# Designing an antibody Fv against a NIPSNAP domain-containing protein

The target was a NIPSNAP domain-containing protein from Actinomycetota, possibly a single domain of it.

Target sequence: MGITAVTTWECTPASLPVLVEGSREAAPLHESMGAKNARLLRDSHGSNTVAHYALDFDSHEAYGAFIDAMRAHEWWSQLEAAVAEAHPNVLLKGTTVYYDVLSG

Starting heavy chain (HC) and light chain (LC), each numbered sequentially: VH: EVQLQESGPSLVKPSQTLSLTCSVTGDSITNDYWSWIRKFPGNKLEYMGYISYSGSTKYHPSLKSRISITRDTSKNQYYLQLNSVTTEDTATYYCASNRKGVWGAGTTVTVSS VL: DIVLTQSPATLSVTPGDSVSLSCRASQSIYGSVHWYQQKSHESPRLLIKYAKTRMSGIPSRFSGSGSGTDFTLSINSVETEDFGMYFCQQSYTSPRTFGGGTKLEIK

In silico complex, binder last:
């Protein structure tokens, strides 16, 4: 059963390039840990202050393994420090995990 | 295109402090993690530590008591200070960009009486 | 510390040969391994990051594979410019560590 984890970010316009570059650099790391199809999404016609970083997984088990591996990774502490430093210009709003009801 | 260049003394006496400078062009020093790496005689590489875009540092545990990595954002430079050197610190020292994987040309430092 | 063991220590080949260089980690590092090339009198150059991602400007004859503890750098049809030292490096946990290297030399 396919899983998509979506992390929602809010940022000032001036901080958007930081989020974009950070996401671009993180995608290969995340894909090396079992994530697929990393993408950073913004509304084409909506809010300019919100972005969604999406990762796909083959199962909840794969997502769980990814989370365990990521939290043990040196990158995780670097991310926590970066978010703390950027507050309130870049905000981590949360992660929602979806399953794909259309997958065959 | 980011470029890095190490500078500093080629000879340091035992018990002194080794001080090196890395000059960065083509990118702001606040945009990356910046590393010091050394290559010993015999081609063994050691990752000494880094300074992050926020100024935080992380050091190899074996060096923690005598290493310092600092930066000067107005000069776009970062620095290595290694205290109380011995002949075992003889190596080629490199500065490197973490994000781009680009290294400086390296500077050979000999620790000798 | 995570130990990276590279093999073979030396690989002697003729241009046109295809080769594989091994890097084995003492514990799982998932895909957090990077491959560097260092030619004589030059600084190291990053070829592959996170096991499989080729850096911009690196020829397509270079590729990386593996996950967990066993990783491979492959060079399809070695060219004369490819001779030199190859290192793997892990960034999963501190301290970051390097392998001992593989020397690729002309037969």
């Amino acid at each position: 059963m396919g899983i998509t984890a979506v992390t929602t970010w809010e940022c000032t316009p001036a901080s958007l390039p930081v989020l974009v570059e950070g996401s671009r650099e993180a995608a290969p790391l995340h894909e090396s840990m079992g994530a697929k199809n990393a993408r950073l999404l913004r509304d084409s016609h909506g809010s300019n202050t919100v972005a969604h970083y999406a990762l796909d997984f083959d199962s909840h088990e794969a997502y769980g393994a990814f989370i365990d591996a990521m939290r043990a990774h040196e990158w995780w502490s670097q991310l926590e420090a970066a978010v703390a430093e950027a507050h309130p210009n870049v905000l981590l709003k949360g992660t929602t995990v979806y399953y794909d009801v259309l997958s065959g | 295109e980011v470029q890095l260049q190490e500078s500093g003394p080629s000879l340091v006496k035992p018990s002194q402090t080794l001080s090196l400078t890395c000059s960065v062009t083509g990118d702001s020093i606040t945009n990356d993690y910046w590393s010091w790496i050394r290559k010993f005689p015999g081609n063994k590489l050691e990752y000494m530590g880094y300074i992050s875009y926020s100024g935080s540092t992380k050091y190899h545990p074996s060096l923690k008591s005598r290493i310092s990595i600092t930066r000067d954002t107005s000069k776009n430079q970062y620095y290595l200070q290694l205290n109380s050197v011995t002949t075992e610190d003889t190596a080629t020292y490199y500065c490197a960009s973490n994000r781009k994987g680009v290294w400086g040309a390296g500077t050979t430092v000999t620790v000798s009486s | 510390d995570i130990v990276l063991t590279q093999s073979p220590a030396t690989l002697s080949v003729t241009p046109g040969d295809s080769v594989s260089l091994s890097c084995r980690a003492s514990q799982s590092i998932y895909g957090s391994v990077h491959w560097y090339q260092q030619k004589s009198h030059e600084s190291p150059r990053l070829l592959i990051k996170y096991a499989k991602t080729r850096m911009s400007g690196i020829p397509s004859r270079f590729s990386g594979s593996g996950s967990g503890t066993d990783f491979t750098l492959s060079i399809n049809s070695v060219e004369t410019e490819d001779f030199g030292m190859y290192f793997c490096q892990q960034s999963y946990t501190s301290p970051r560590t390097f392998g001992g290297g593989t020397k690729l030399e002309i037969k």

All structures and binding outcomes described here were computed rather than measured.

## The light chain around target H73

The first design swapped LC S to V at position 32, in CDR-L1, where the serine hydrogen-bonded to target H73. It was predicted to bind far more weakly, and the starting sequence remained the baseline. No reliable binding pose emerged. Valine has no hydroxyl, so in these surroundings the lost hydrogen bond probably went uncompensated.

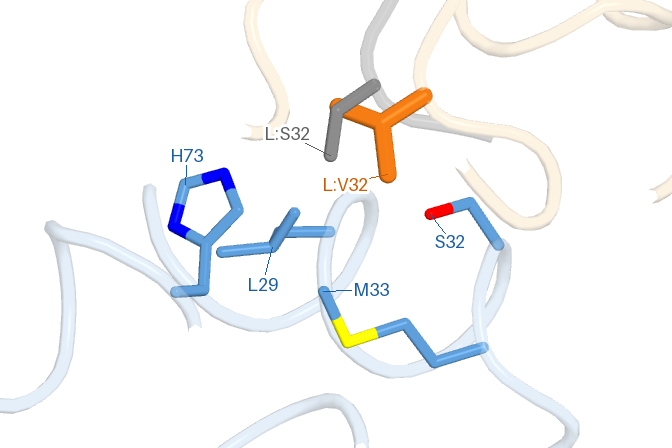
LC S to V at position 32, with the old side chain gray, the new one orange, and target L29, S32, M33 and H73 blue. Only one of the repeated predictions is pictured each time, with dashes for its possible hydrogen bonds; only those that persist from model to model count as bonds in the text.

Next came LC S to A at position 91, a CDR-L3 residue that only grazed target H73 and E74. Predicted binding was essentially unchanged, and the swap was not kept. Alanine made the same faint contacts, suggesting that the hydroxyl had contributed little.

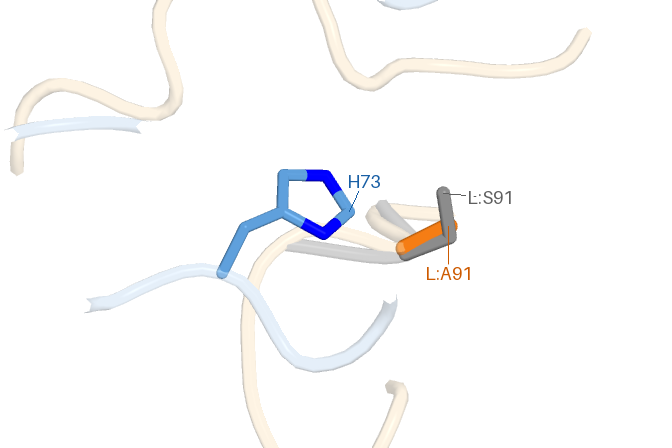
LC S to A at position 91, beside target H73.

The third design combined LC S to V at position 32, S to D at 91, Y to M at 92 and R to K at 96. Both serines lay by target H73; LC Y92 rested against A72 and H73 and bonded to E74 backbone to backbone, while LC R96 formed a salt bridge with E74. This combination was predicted to bind more tightly and became the baseline.

LC V32 now sat against target L29 and M33, and LC M92 against M33, A69 and H73. LC D91 made a backbone hydrogen bond to H73, despite lying near the similarly charged E74, and LC K96 kept the salt bridge. LC Y50 gained contact with target S32, while HC S54 lost E85. Better coverage of the nonpolar patch was a plausible reason, though no single swap could be credited. The valine that had failed alone was acceptable in this company.

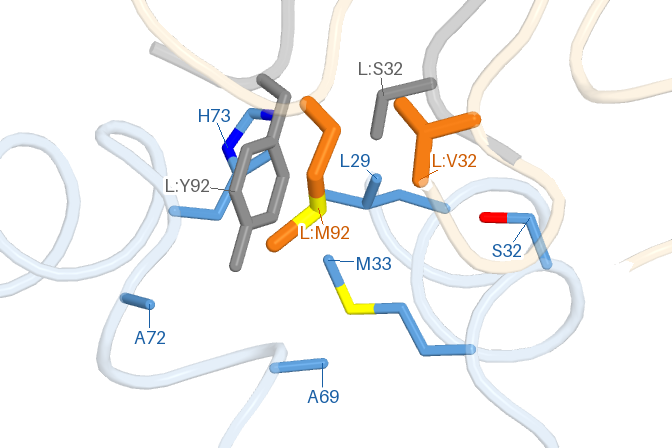
LC Y to M at position 92 and S to V at 32, with target L29, M33, A69, A72 and H73.

Another LC design carried Y to V at position 50, M to F at 92, S to V at 94 and K to R at 96. LC Y50 had covered target P28, L29 and S32, and LC M92 had touched M33, A69 and H73; the serine had brushed E74 and the lysine had paired with it. The design was predicted to bind more weakly and was dropped. In a different pose, LC V50 met target M33 and G34, while LC F92 added A72 and a backbone hydrogen bond to H73. LC V94 and R96 had no stable partner, so losing the salt bridge may have outweighed the new packing.

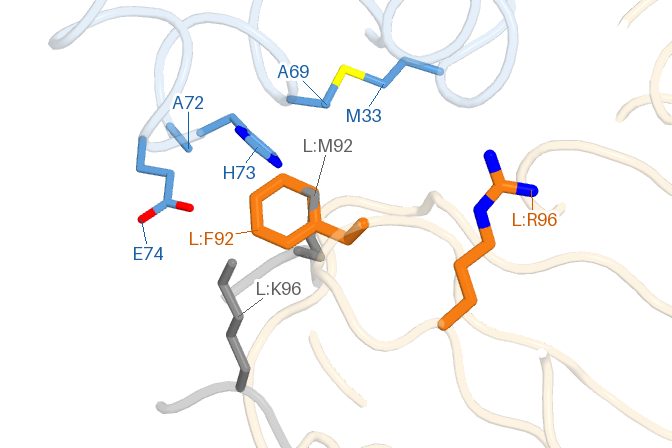
LC M to F at position 92 and K to R at 96, with target M33, A69, A72, H73 and E74.

LC M to F at position 92 was then tried alone, replacing the side chain against target M33, A69 and H73. It was predicted to bind more weakly than the baseline. Phenylalanine retained M33 and A69 but lost H73; flexible methionine probably followed this surface better than a rigid ring.

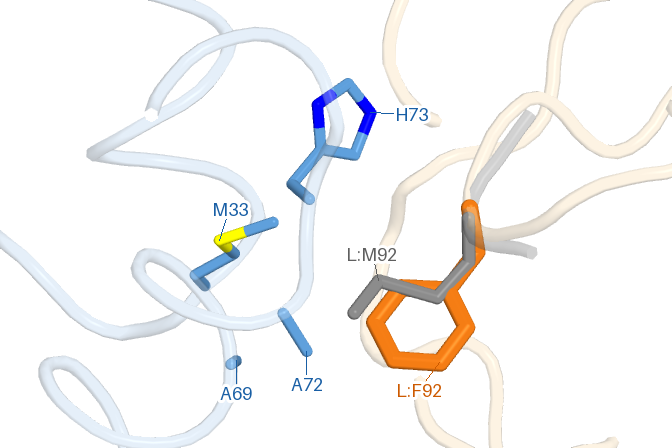
LC M to F at position 92, facing target M33, A69, A72 and H73.

## The target's glutamates and the helical surface around them

The sixth design swapped HC R to N at position 99, with LC Y to M at 50 and K to E at 96. HC R99, in CDR-H3, had formed salt bridges with target E21 and E25, LC Y50 had covered P28, L29 and S32, and LC K96 had paired with E74. Predicted binding was far weaker, with no dependable pose. A likely cause was the removal of positive charge from both acidic sites, compounded by placing a glutamate opposite E74.

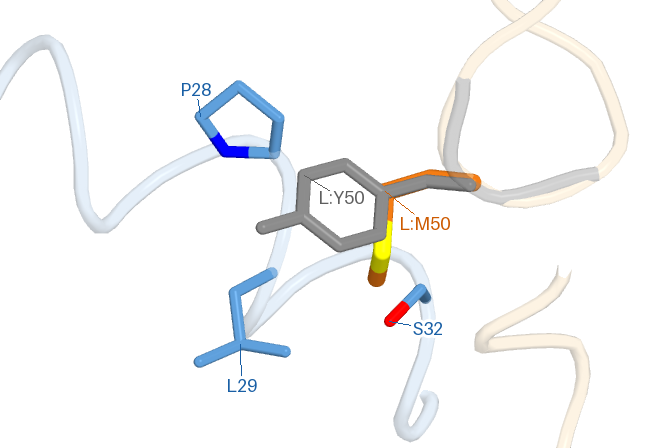
LC Y to M at position 50, overlaid on the baseline pose, with target P28, L29 and S32.

HC Y to L at position 33 and R to K at 99 came next, alongside LC Y to G at 30 and S to Y at 94. HC Y33 had packed against and hydrogen-bonded to target Q78, HC R99 had bridged E21 and E25, LC Y30 had rested on A69, and LC S94 had grazed E74. This design was predicted to bind far more weakly.

The pose shifted: HC L33 met target E74, HC K99 reached only E25, LC G30 brushed S32, and LC Y94 found no lasting contact. HC Y53 picked up Q78 and LC V32 traded L29 for S32, but HC Y50 lost its hydrogen bond to E74 and LC M92 lost H73. The missing polar contacts probably mattered, even with the positive charge preserved.

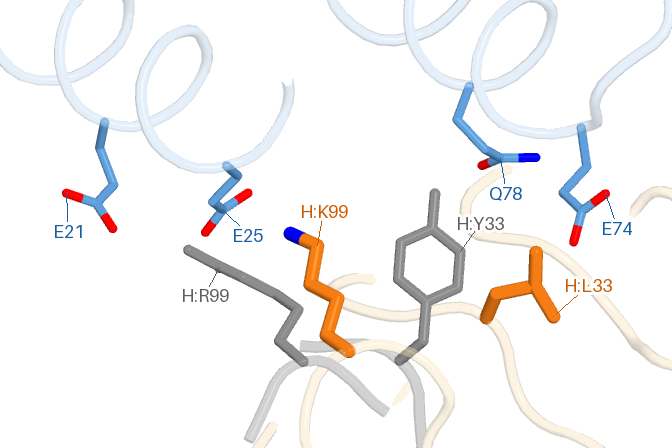
HC R to K at position 99 and Y to L at 33, with target E21, E25, E74 and Q78.

The eighth design swapped LC Y to T at position 30, V to S at 32, T to V at 53 and D to S at 91. The tyrosine had touched target A69, the valine L29 and M33, and the aspartate H73; the threonine had no steady partner. Binding was predicted to be much weaker. LC S32 regained its hydrogen bond to H73 and LC M92 added contacts with A72 and the E74 backbone, but LC T30 and S91 made only glancing contacts, and LC V53 none that lasted. The likely costs included the valine's packing, HC Y50's packing against E74, and the hydrogen bonds from HC Y33 to Q78 and LC G31 to target S32.

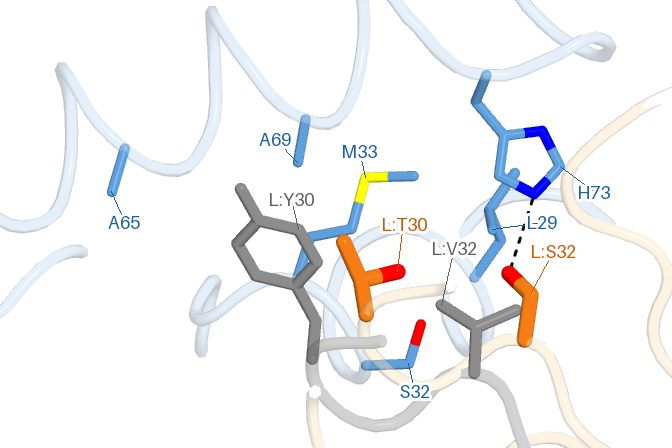
LC V to S at position 32 and Y to T at 30, with target L29, S32, M33, A69 and H73.

HC R to S at position 99 was then combined with LC G to D at 31 and Y to I at 50. The arginine had paired with target E21 and E25, the glycine had bonded to the backbone of target S32, and the tyrosine had covered P28, L29 and S32. The design was predicted to bind far more weakly and could not be placed with confidence. Lost salt bridges, reduced packing or crowding where glycine had been could each have contributed.

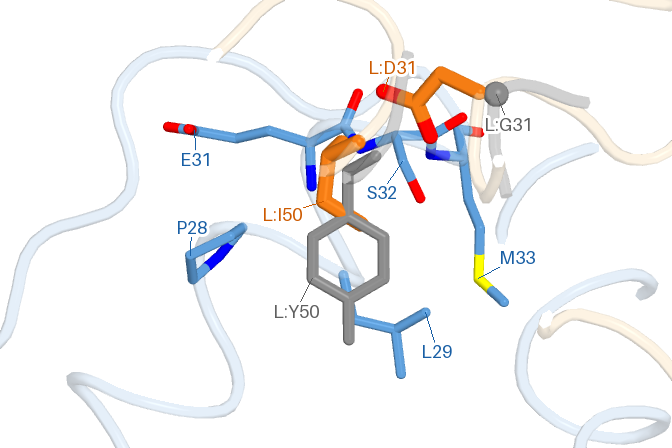
LC Y to I at position 50 and G to D at 31, overlaid on the baseline pose, with target P28, L29, E31, S32 and M33.

## The contacts at target Q78 and S32

The tenth design joined HC Y to L at position 33 with LC Y to H at 30, G to T at 31 and K to A at 96. The old residues had engaged target Q78, A69, S32 and E74, respectively. Far weaker binding was predicted, without a trustworthy pose. Leucine could not supply the tyrosine's hydrogen bond, nor alanine the salt bridge, which probably explained part of the decline.

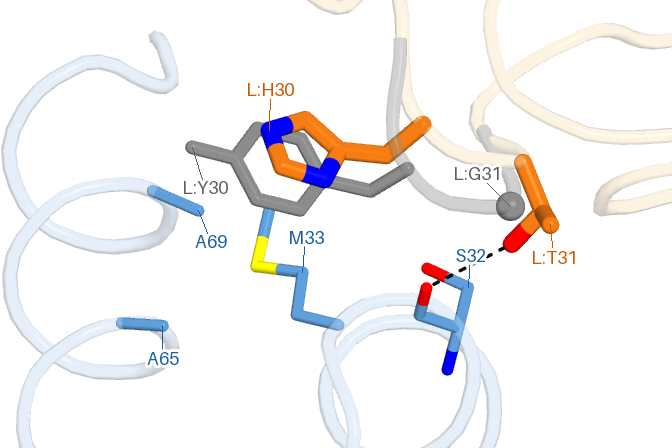
LC Y to H at position 30 and G to T at 31, near target S32, M33, A65 and A69.

A related design carried HC Y to V at position 33 with LC Y to L at 30 and G to D at 31, changing the partners of target Q78, A69 and S32. It too was predicted to bind far more weakly, and its placement was uncertain. Retaining LC K96 was therefore not enough. Every replacement of LC G31 had fared badly, consistent with a close backbone approach, although none was tested alone.

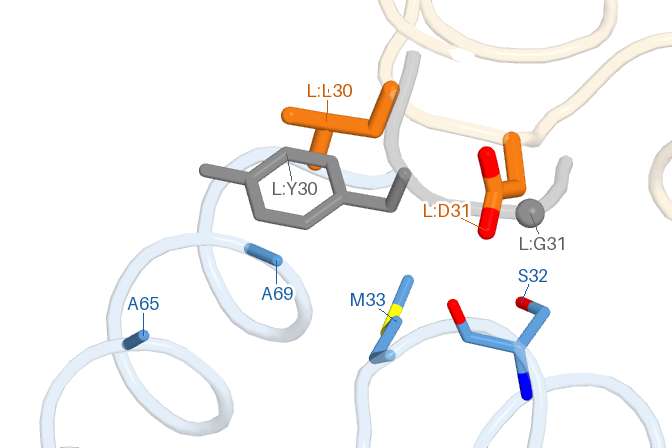
LC Y to L at position 30 and G to D at 31, near target S32, M33, A65 and A69.

The next swaps were HC Y to S at position 33, Y to W at 50 and R to K at 99, plus LC Y to I at 50. Both HC tyrosines had hydrogen-bonded to target Q78, and HC Y50 also to E74; HC R99 had held E21 and E25, and LC Y50 the patch around P28. Modelled binding weakened sharply, and no convincing complex formed. Disruption of the hydrogen bonds around Q78 was one plausible cause.

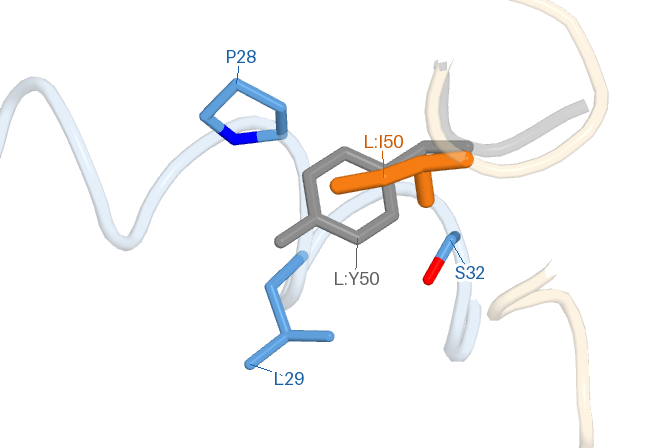
LC Y to I at position 50, with target P28, L29 and S32.

The thirteenth design paired HC Y to L at position 33 with LC Y to F at 50, M to R at 92 and K to S at 96. These positions had contacted target Q78, the P28 patch, the M33 patch and E74, respectively. It was predicted to bind far more weakly, leaving the third design as the baseline. With no reliable pose, the explanation was tentative: a charge had entered a largely nonpolar site while polar partners were removed elsewhere.

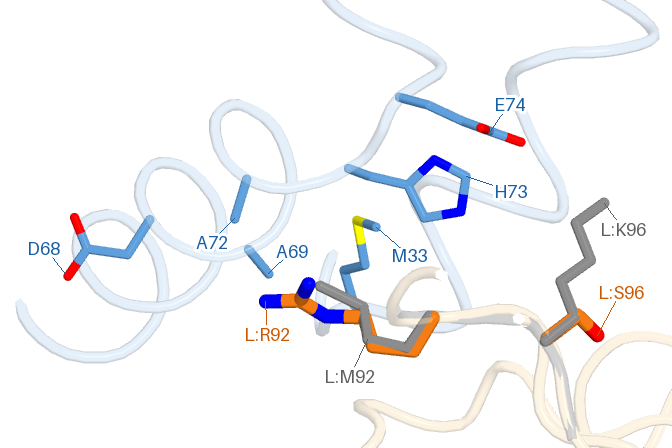
LC M to R at position 92 and K to S at 96, overlaid on the baseline pose, with target M33, D68, A69, A72, H73 and E74.

## The rim by target A69 and A72

LC T to Y at position 93 changed a CDR-L3 residue with no consistent target contact. The design was predicted to bind more tightly and became the baseline. The tyrosine only skimmed target A72, too little contact to explain the gain.

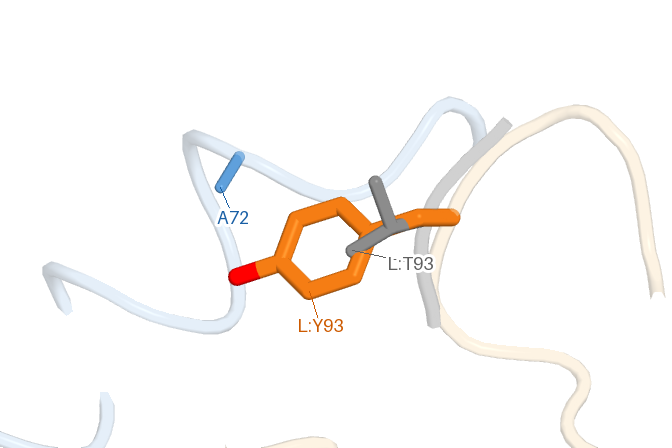
LC T to Y at position 93, beside target A72.

On that baseline, LC Y to V at position 30 replaced the ring resting on target A69. The prediction was for weaker binding, so the tyrosine stayed. Valine touched target M33 instead and was probably too short to cover the same surface.

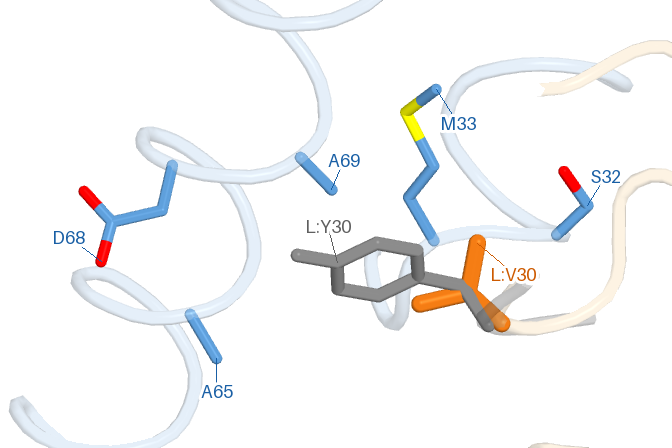
LC Y to V at position 30, with target S32, M33, A65, D68 and A69.

## The surroundings of target E74 and P28

The sixteenth design swapped HC Y to T at position 50 and K to N at 58, with LC Y to V at 50. In CDR-H2, HC Y50 had hydrogen-bonded to target E74 and Q78 and HC K58 had formed a salt bridge with E74; LC Y50 had covered P28, L29 and S32. It was predicted to bind far more weakly. In a shifted pose, LC V50 kept the same partners, but HC T50 had no steady contact and HC N58 scarcely reached E74. That pointed toward the HC losses without isolating them.

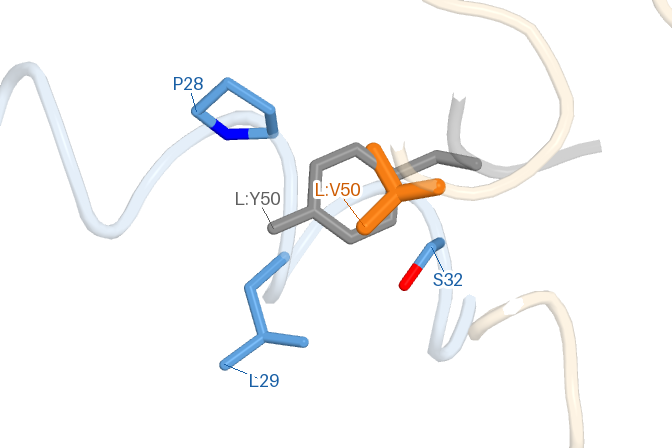
LC Y to V at position 50, with target P28, L29 and S32.

Then came LC Y to M at position 30, D to Y at 91 and K to V at 96, whose original residues had engaged target A69, H73 and E74. Predicted binding fell far below the baseline, and no pose was secure. Valine could not form the salt bridge, and a bulky ring at LC position 91 may have crowded the interface.

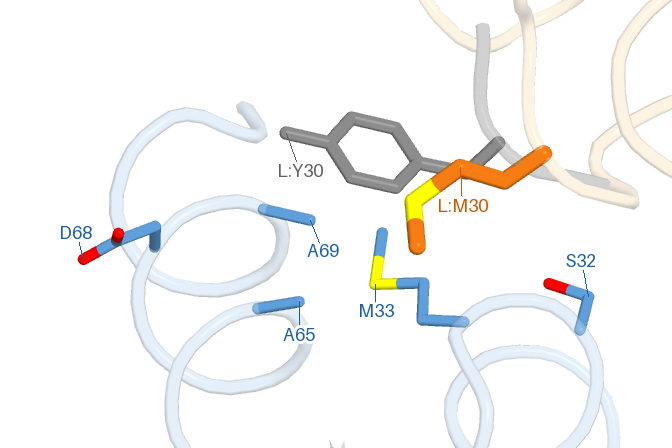
LC Y to M at position 30, with target S32, M33, A65, D68 and A69.

The eighteenth design carried LC V to L at position 33, T to L at 53 and K to R at 96. Only the lysine had made a steady contact, its salt bridge with target E74. This design was predicted to bind more tightly and became the baseline. LC R96 preserved the bridge, LC L53 lightly touched target P28, and LC L33 had no stable target contact. These contacts did not account for the gain, and arginine had also appeared in the weaker fourth design.

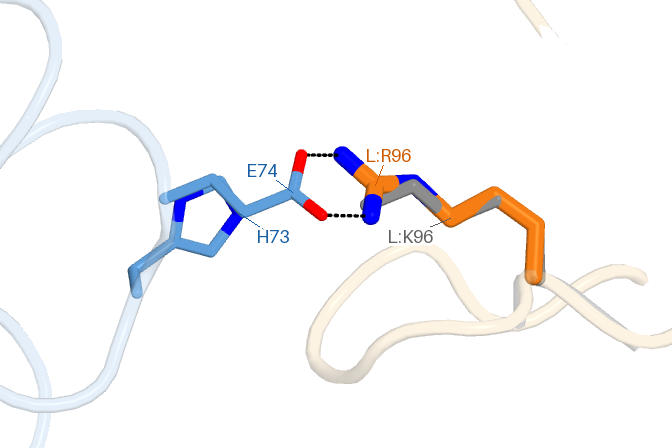
LC K to R at position 96, with target H73 and E74.

## The interface as a whole

That design was the best overall and was predicted to bind far more tightly than the start. It retained LC V32, L33, L53, D91, M92 and Y93, with LC position 96 back at its original arginine and the HC unchanged.

Final sequences: VH: EVQLQESGPSLVKPSQTLSLTCSVTGDSITNDYWSWIRKFPGNKLEYMGYISYSGSTKYHPSLKSRISITRDTSKNQYYLQLNSVTTEDTATYYCASNRKGVWGAGTTVTVSS VL: DIVLTQSPATLSVTPGDSVSLSCRASQSIYGVLHWYQQKSHESPRLLIKYAKLRMSGIPSRFSGSGSGTDFTLSINSVETEDFGMYFCQQDMYSPRTFGGGTKLEIK

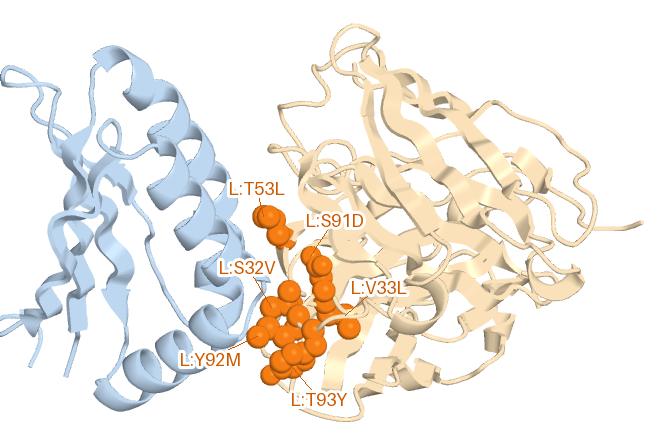
The final complex, with the target pale blue, the binder pale orange and side chains that differ from the start as orange spheres.

The predictions favored positive partners for the target's glutamates: HC R99 at E21 and E25, and HC K58 with arginine or lysine at LC position 96 for E74. They also favored tyrosines at HC positions 33 and 50, hydrogen-bonding to Q78 and, from position 50, to E74.

On the nonpolar surface, they favored LC Y50 over target P28 and L29, LC Y30 on A69, and flexible LC M92 across M33, A69, A72 and H73. Small, hydrophobic LC V32 suited L29 and M33, but only with accompanying CDR-L3 swaps. LC G31 and D91 supplied backbone hydrogen bonds to target S32 and H73, and tyrosine was preferred to threonine at LC position 93.

Single swaps argued against phenylalanine at LC position 92 and valine at LC position 30. The combined swaps, though harder to apportion, argued against removing the positive charges, replacing HC Y33 or Y50, or adding a side chain at LC G31.